# Designing a minibinder for YchN

The target is the protein YchN.

Target sequence: MQKIVIVANGAAYGSESLFNSLRLAIALREQESELDLRLFLMSDAVTAGLRGQKPAEGYNIQQMLEILTAQNVPVKLCKTCTDGRGISALPLIDGVEIGTLVELAQWTLSADKLLTF

Starting binder sequence: SEEEERVRREYDALMARLRRMVRNLKNARARQRFFRQLADIAMSMLSHAKKKAAALKVLKGLERQVRRDAAEAAQ

Predicted complex (target, then binder):
Amino acid sequence: MQKIVIVANGAAYGSESLFNSLRLAIALREQESELDLRLFLMSDAVTAGLRGQKPAEGYNIQQMLEILTAQNVPVKLCKTCTDGRGISALPLIDGVEIGTLVELAQWTLSADKLLTF
Amino acid sequence: SEEEERVRREYDALMARLRRMVRNLKNARARQRFFRQLADIAMSMLSHAKKKAAALKVLKGLERQVRRDAAEAAQ
Repeated sequence: MQKIVIVANGAAYGSESLFNSLRLAIALREQESELDLRLFLMSDAVTAGLRGQKPAEGYNIQQMLEILTAQNVPVKLCKTCTDGRGISALPLIDGVEIGTLVELAQWTLSADKLLTF
Repeated sequence: SEEEERVRREYDALMARLRRMVRNLKNARARQRFFRQLADIAMSMLSHAKKKAAALKVLKGLERQVRRDAAEAAQ
């Protein structure tokens, strides 16, 4: 089973970096039924893991993440990044968890492909 | 408005129910197809607050399709 890790750094709204990473993740799951796909969100991307997103226009990042977690795609938010932003205790999207740099390192060492956005 | 909020709550509830129903489908190709259709809605203008009523119509159609696929797999 191929292992792919996507690392995303861009904020949920205001740029398309994170959106494009999620679009790719969804397309990968559509094309490959036997894929070990994992998402690790860092920097400003960690805010995308919060519940209660109500975008006025365009795409809904929370719903895209919910669709991925419903397909058993692990989604982790960097603990250092959530602590630094003061959001570690806020309610997270179902299936989204806080993760550590140690876990990302383990994912990186075991991945067949790692893509950064 | 109160009408927009009621429609939004109904939309959110149906999206959540659909994600659960699709996750439980036995056919892997059907799961992949339906998850892509839900993602298309989440990525489109239909996720916009003022478009939720139109999105509900689409989601109810999807719900009927998912129920049909689930019933066929159980036979």

All structures and binding outcomes here are predictions, with no laboratory measurements behind them.

## Round 1: What does A39I do?

Prediction: A39I is expected to reduce affinity. It replaces a methyl group in the binder's helix 2 with a bulkier, branched side chain. Neither version settles into a reliable position on the target, so contacts cannot explain the loss.

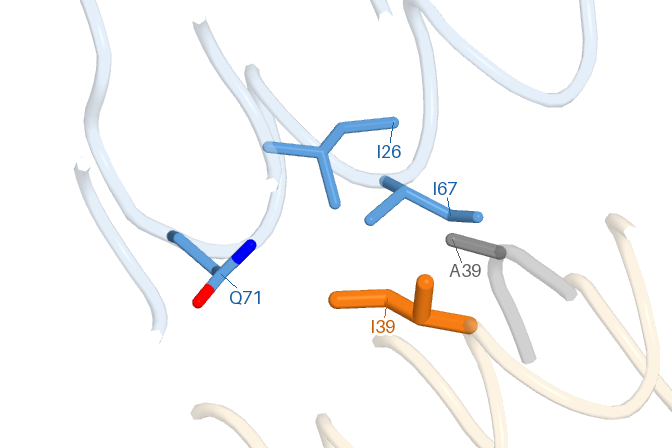
A39I near target Ile26, Ile67 and Gln71, with the old side chain gray, the new one orange and target residues blue. The close-ups each come from a single predicted structure, whose polar contacts are dashed; some don't hold up in repeat predictions, and the text doesn't count them.

## Round 2: How does S47R fare?

Prediction: S47R is expected to leave affinity about the same. A long, positively charged arginine replaces serine in the loop between binder helices 2 and 3, but the docking remains uncertain. The parent sequence is unchanged.

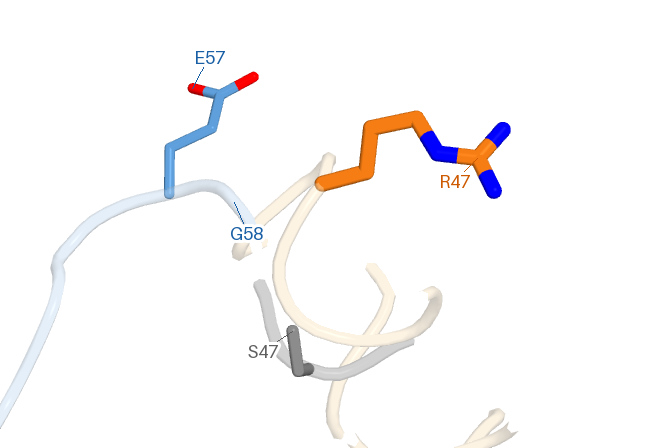
S47R with target Glu57 and Gly58, the old binder overlaid on the new pose.

## Round 3: What follows from M15Q?

Prediction: M15Q is computed to be roughly neutral for binding. Glutamine puts a polar amide in helix 1 where methionine was hydrophobic. Neither gives a well-defined complex, and Met15 stays.

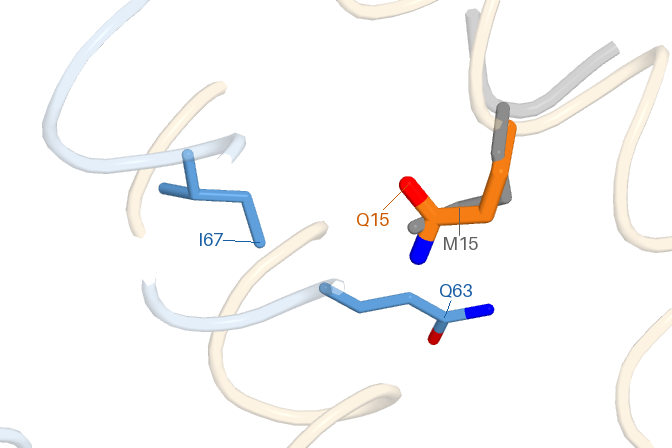
M15Q beside target Gln63 and Ile67.

## Round 4: How do S47M and H48N work together?

Prediction: With S47M and H48N, the binder is predicted to bind worse. The loop gains a hydrophobic side chain while the start of helix 3 trades a ring for an amide. There are no trustworthy contacts to compare, and either substitution could be responsible.

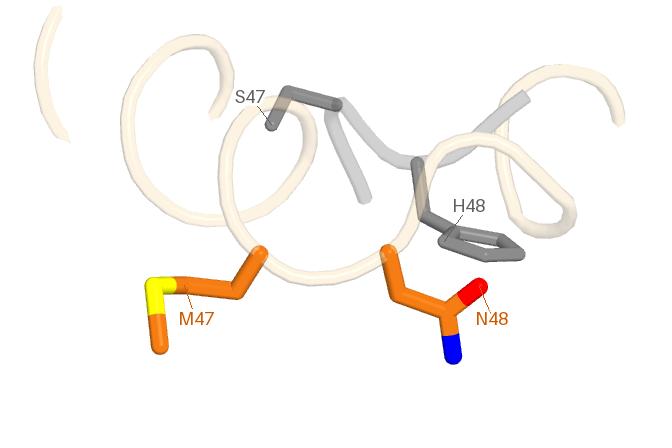
S47M and H48N, the old binder overlaid on the new pose, with no target residue close enough to draw.

## Round 5: What about L38Y with A42Q?

Prediction: L38Y with A42Q is expected to hurt binding. These positions lie a turn apart on helix 2, and both become larger and more polar. Crowding is conceivable, but the placement is too uncertain to show it.

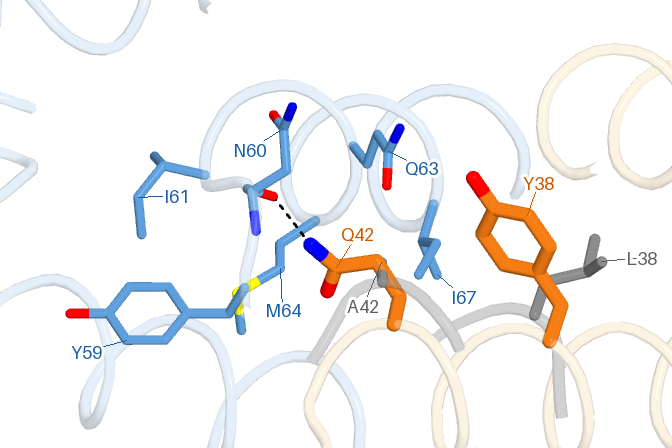
L38Y and A42Q among target Tyr59, Asn60, Gln63, Met64 and Ile67.

## Round 6: How do R36H and M43W fare?

Prediction: Together, R36H and M43W are computed to be unfavorable for binding. Each replaces a flexible helix 2 side chain with a rigid aromatic one. The binder still lacks a clear docking site, leaving the cause open.

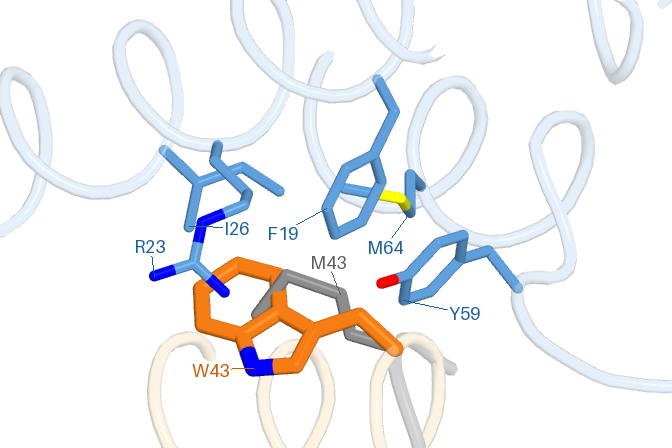
M43W near target Phe19, Arg23, Ile26 and Met64.

## Round 7: What does R23T do?

Prediction: R23T should make little difference to modelled affinity. Threonine shortens this helix 1 side chain and removes its charge, without resolving where the binder sits. The substitution is dropped.

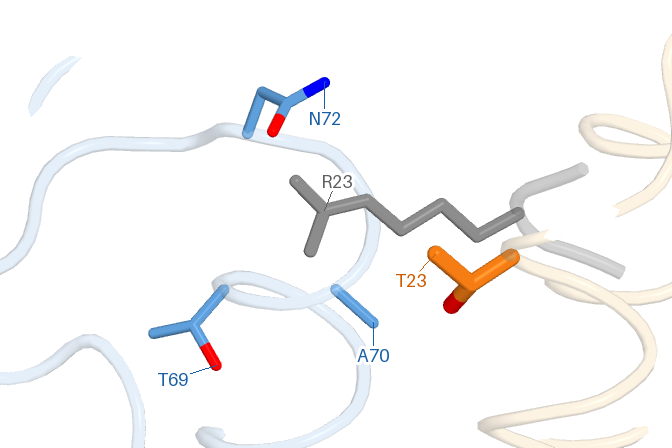
R23T near target Thr69, Ala70 and Asn72.

## Round 8: What is the effect of R29H?

Prediction: R29H is predicted to bind about as well as the parent sequence. The parent's placement is uncertain, and the new histidine, early in helix 2, makes no lasting contact with the target. The binder keeps Arg29.

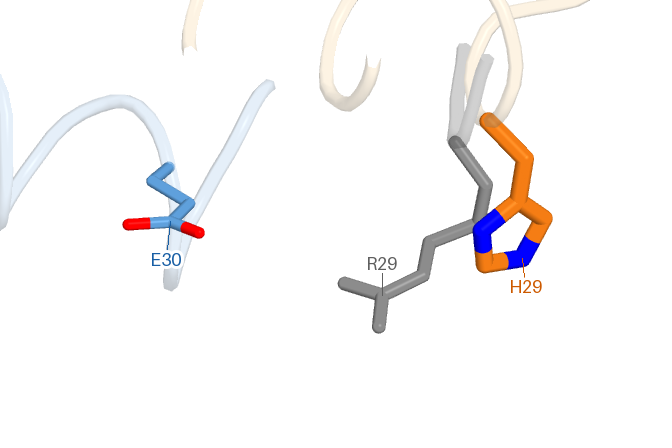
R29H near target Glu30.

## Round 9: What follows from Q32W and H48L?

Prediction: Q32W plus H48L is expected to reduce affinity. Polar side chains in helices 2 and 3 become hydrophobic, so the added greasy surface brings no evident reward. With both complexes poorly defined, neither substitution can be singled out.

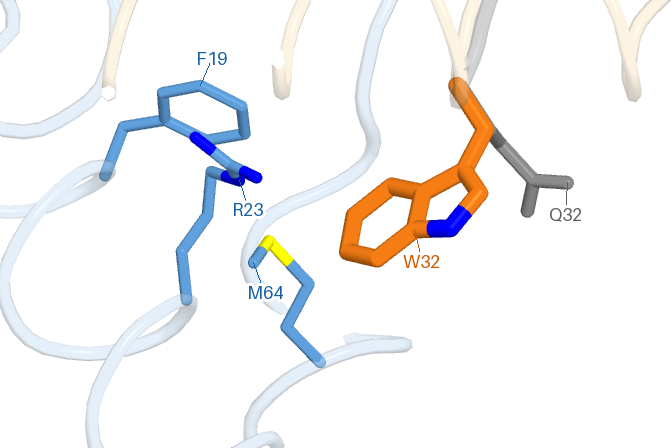
Q32W with target Phe19, Arg23 and Met64, the old binder overlaid on the new pose.

## Round 10: How does M43R fare?

Prediction: The M43R variant is predicted to bind worse. It puts a charge at the end of helix 2. No dependable contacts explain this, though the position may prefer a flexible hydrophobic side chain, which would also fit the earlier pair containing M43W.

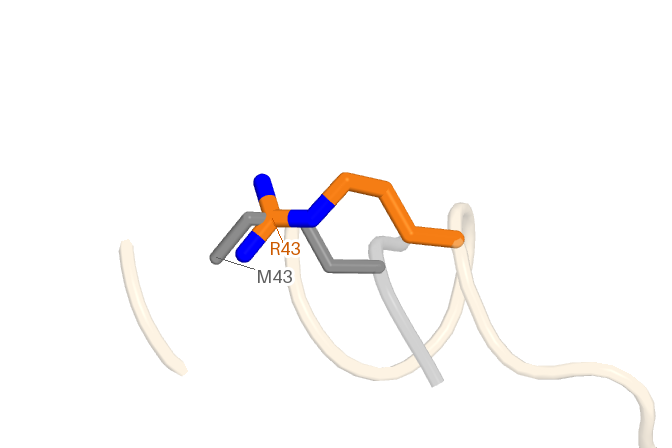
M43R, the old binder overlaid on the new pose, with no target residue close enough to draw.

## Round 11: What about F35L with A42R?

Prediction: The combination of F35L and A42R is computed to be unfavorable for binding. Helix 2 loses an aromatic ring and gains a long, charged side chain. Docking is unresolved before and after, and the starting sequence remains the parent.

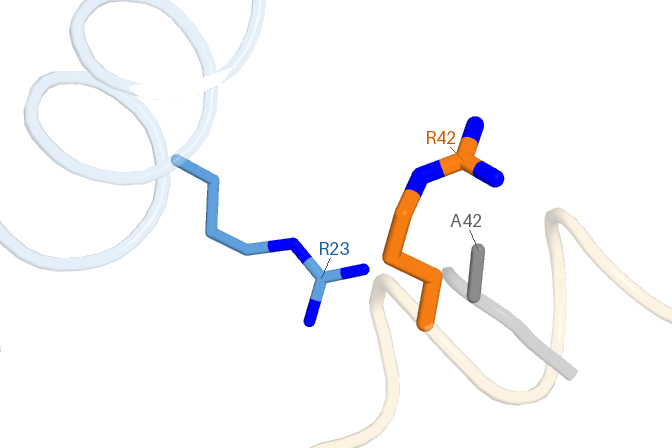
A42R near target Arg23, the old binder overlaid on the new pose.

## Round 12: What does Y11M do?

Prediction: Y11M is expected to enhance affinity, and it enters the parent sequence. The binder now takes a defined position on the target, yet Met11 in helix 1 makes no persistent contact there. The benefit is presumably indirect: replacing a rigid ring with a flexible chain may let the binder's helices pack differently.

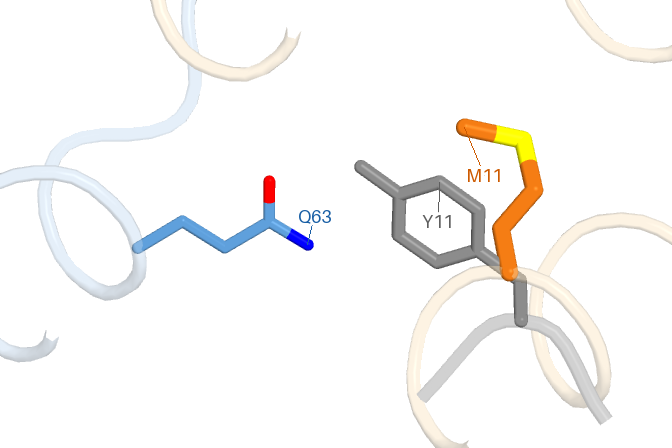
Y11M near target Gln63.

## Round 13: How do A42Y and L46Y work together?

Prediction: A42Y with L46Y is expected to hurt binding. In the parent, binder Ala42 rests against target Gln63 and forms a backbone hydrogen bond with target Asn60. Binder Leu46, in the loop, forms another with target Gly58. With the tyrosines, the defined pose disappears.

Backbone pairing needs a close approach, which large rings could obstruct. Every variant that enlarges position 42 has fared worse, although each carries a second substitution.

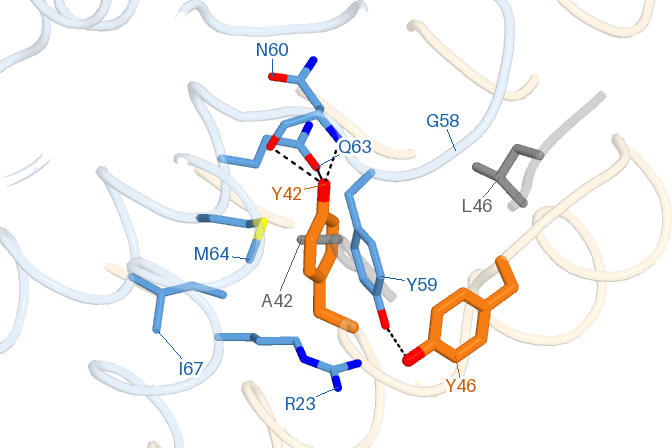
A42Y and L46Y around target Gly58, Tyr59, Asn60, Gln63 and Met64.

## Round 14: What is the effect of E5D?

Prediction: E5D is expected to leave affinity essentially unchanged. Binder Glu5, in helix 1, only grazes target Lys54, and the shorter aspartate keeps the charge but has no stable contact. That fleeting touch seems to contribute little. Glu5 stays.

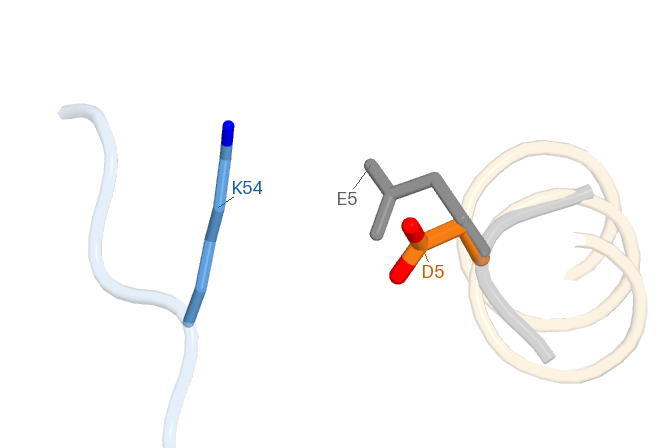
E5D near target Lys54.

## Round 15: How do E5Q and L38M fare?

Prediction: With E5Q and L38M, the binder is predicted to bind far worse. It no longer docks reliably. E5Q removes a negative charge near target Lys54, while L38M reshapes a helix 2 side chain that packs against target Ile67. Disturbing that hydrophobic fit is a plausible cause, but the lost charge could matter too, since E5D never tested it.

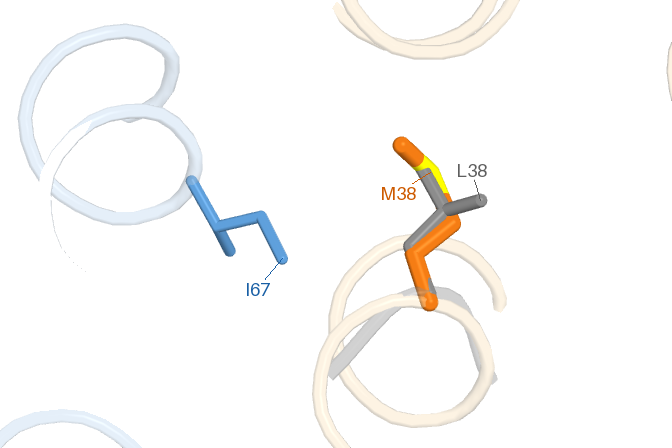
L38M beside target Ile67.

## Round 16: What follows from S47D?

Prediction: S47D is computed to be unfavorable for binding. Binder Ser47 lies against target Glu57 in the parent, and with aspartate the placement becomes uncertain. Repulsion between neighboring carboxylates is a reasonable inference, although the opposite charge, S47R, offered no gain in the starting sequence.

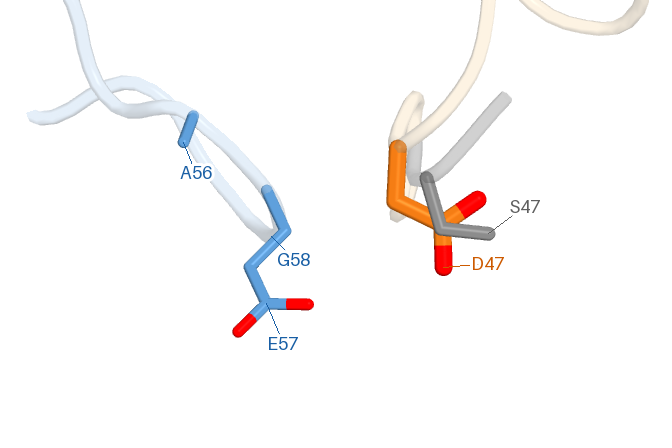
S47D near target Ala56, Glu57 and Gly58.

## Round 17: What does L46M do?

Prediction: L46M is expected to enhance affinity greatly, and it joins Y11M in the parent sequence. Position 46 itself gives up its backbone hydrogen bond to target Gly58 and now only brushes that residue.

The gains come elsewhere. Binder Ser44 pairs backbone to backbone with target Tyr59, binder Lys51 hydrogen-bonds to the backbone of target Gly58, and binder Ala39 packs against target Ile67. Unbranched methionine may let the loop settle in a way that leucine, and perhaps tyrosine, does not.

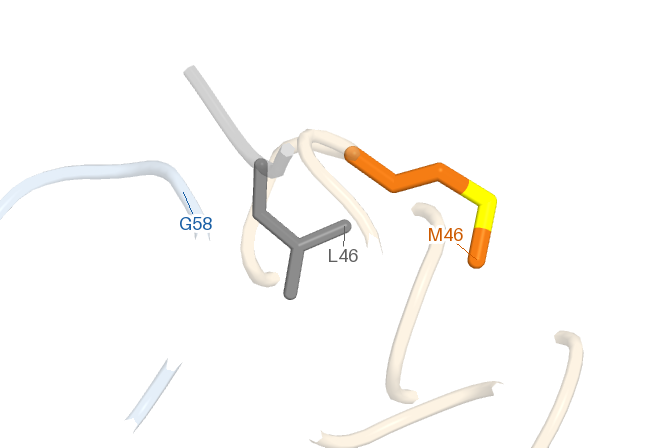
L46M beside target Gly58.

## Round 18: What about R23K with R36N?

Prediction: R23K with R36N is expected to help binding, and both are kept. Binder Lys23 skims target Ala70 and Asn72, just as arginine did. Binder Asn36 still packs against target Glu30 but loses arginine's salt bridge.

Meanwhile, binder Gln32 gains hydrogen bonds to target Arg29 and Gln71, and binder Ala42 gains packing against target Met64. Smaller side chains may let helix 2 sit closer, outweighing the lost salt bridge, but neither substitution is tested alone.

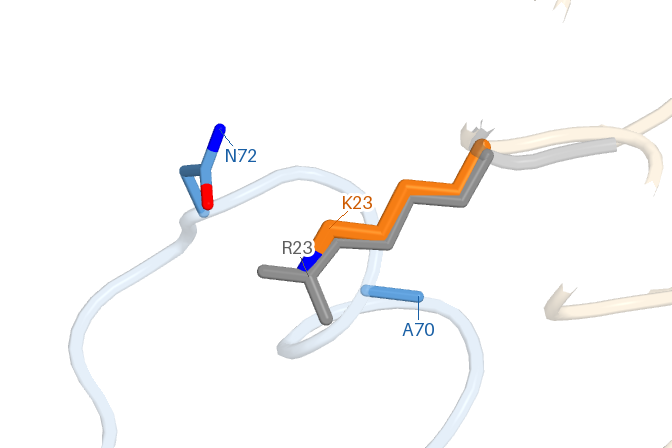
R23K near target Ala70 and Asn72.

## What YchN wants from a binder

The best design carries Y11M, R23K, R36N and L46M. It is predicted to bind far better than the start, with a confidently modelled interface.

Final sequence: SEEEERVRREMDALMARLRRMVKNLKNARARQRFFNQLADIAMSMMSHAKKKAAALKVLKGLERQVRRDAAEAAQ

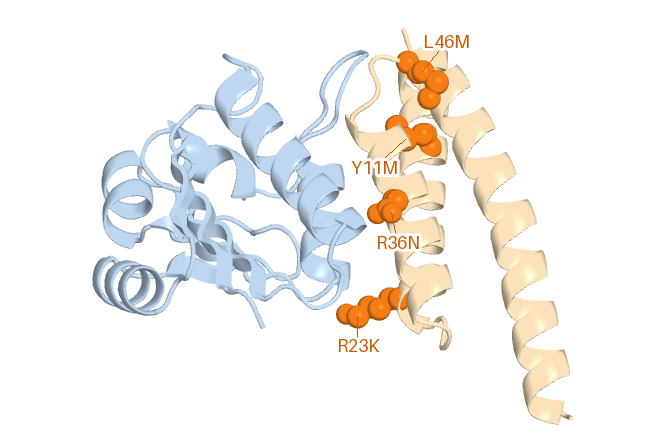
The final complex, with the target pale blue, the binder pale orange and the substituted side chains as orange spheres.

The predictions favor a hydrophobic face on binder helix 2. Phe35 covers target Ala70 and Gln71, Leu38 meets target Ile67, and Ala39 fits against target Ile26 and Ile67. Flexible Met43 reaches target Phe19, Arg23, Ile26 and Met64. Small Ala42 packs against target Gln63 and Met64 while pairing with the backbone of target Asn60.

Along the target's loop, backbone hydrogen bonds feature heavily. Binder Ser44, His48 and Lys51 engage target Tyr59, Ala56 and Gly58, respectively, and binder Met45 packs against target Gly58 and Tyr59.

Polar partners complete the modelled interface: binder Gln32 with target Arg29 and Gln71, binder Asp12 with target Gln63, and binder Arg19 in a salt bridge with target Glu66. Methionine is favored at binder positions 11 and 46, apparently for indirect reasons.

The predictions argue against isoleucine at binder position 39, arginine at 43 and aspartate at 47, though the first two were tried only before the binder had a defined pose. More tentatively, since the evidence comes from paired substitutions, they favor keeping leucine at 38 and avoiding bulk at 42.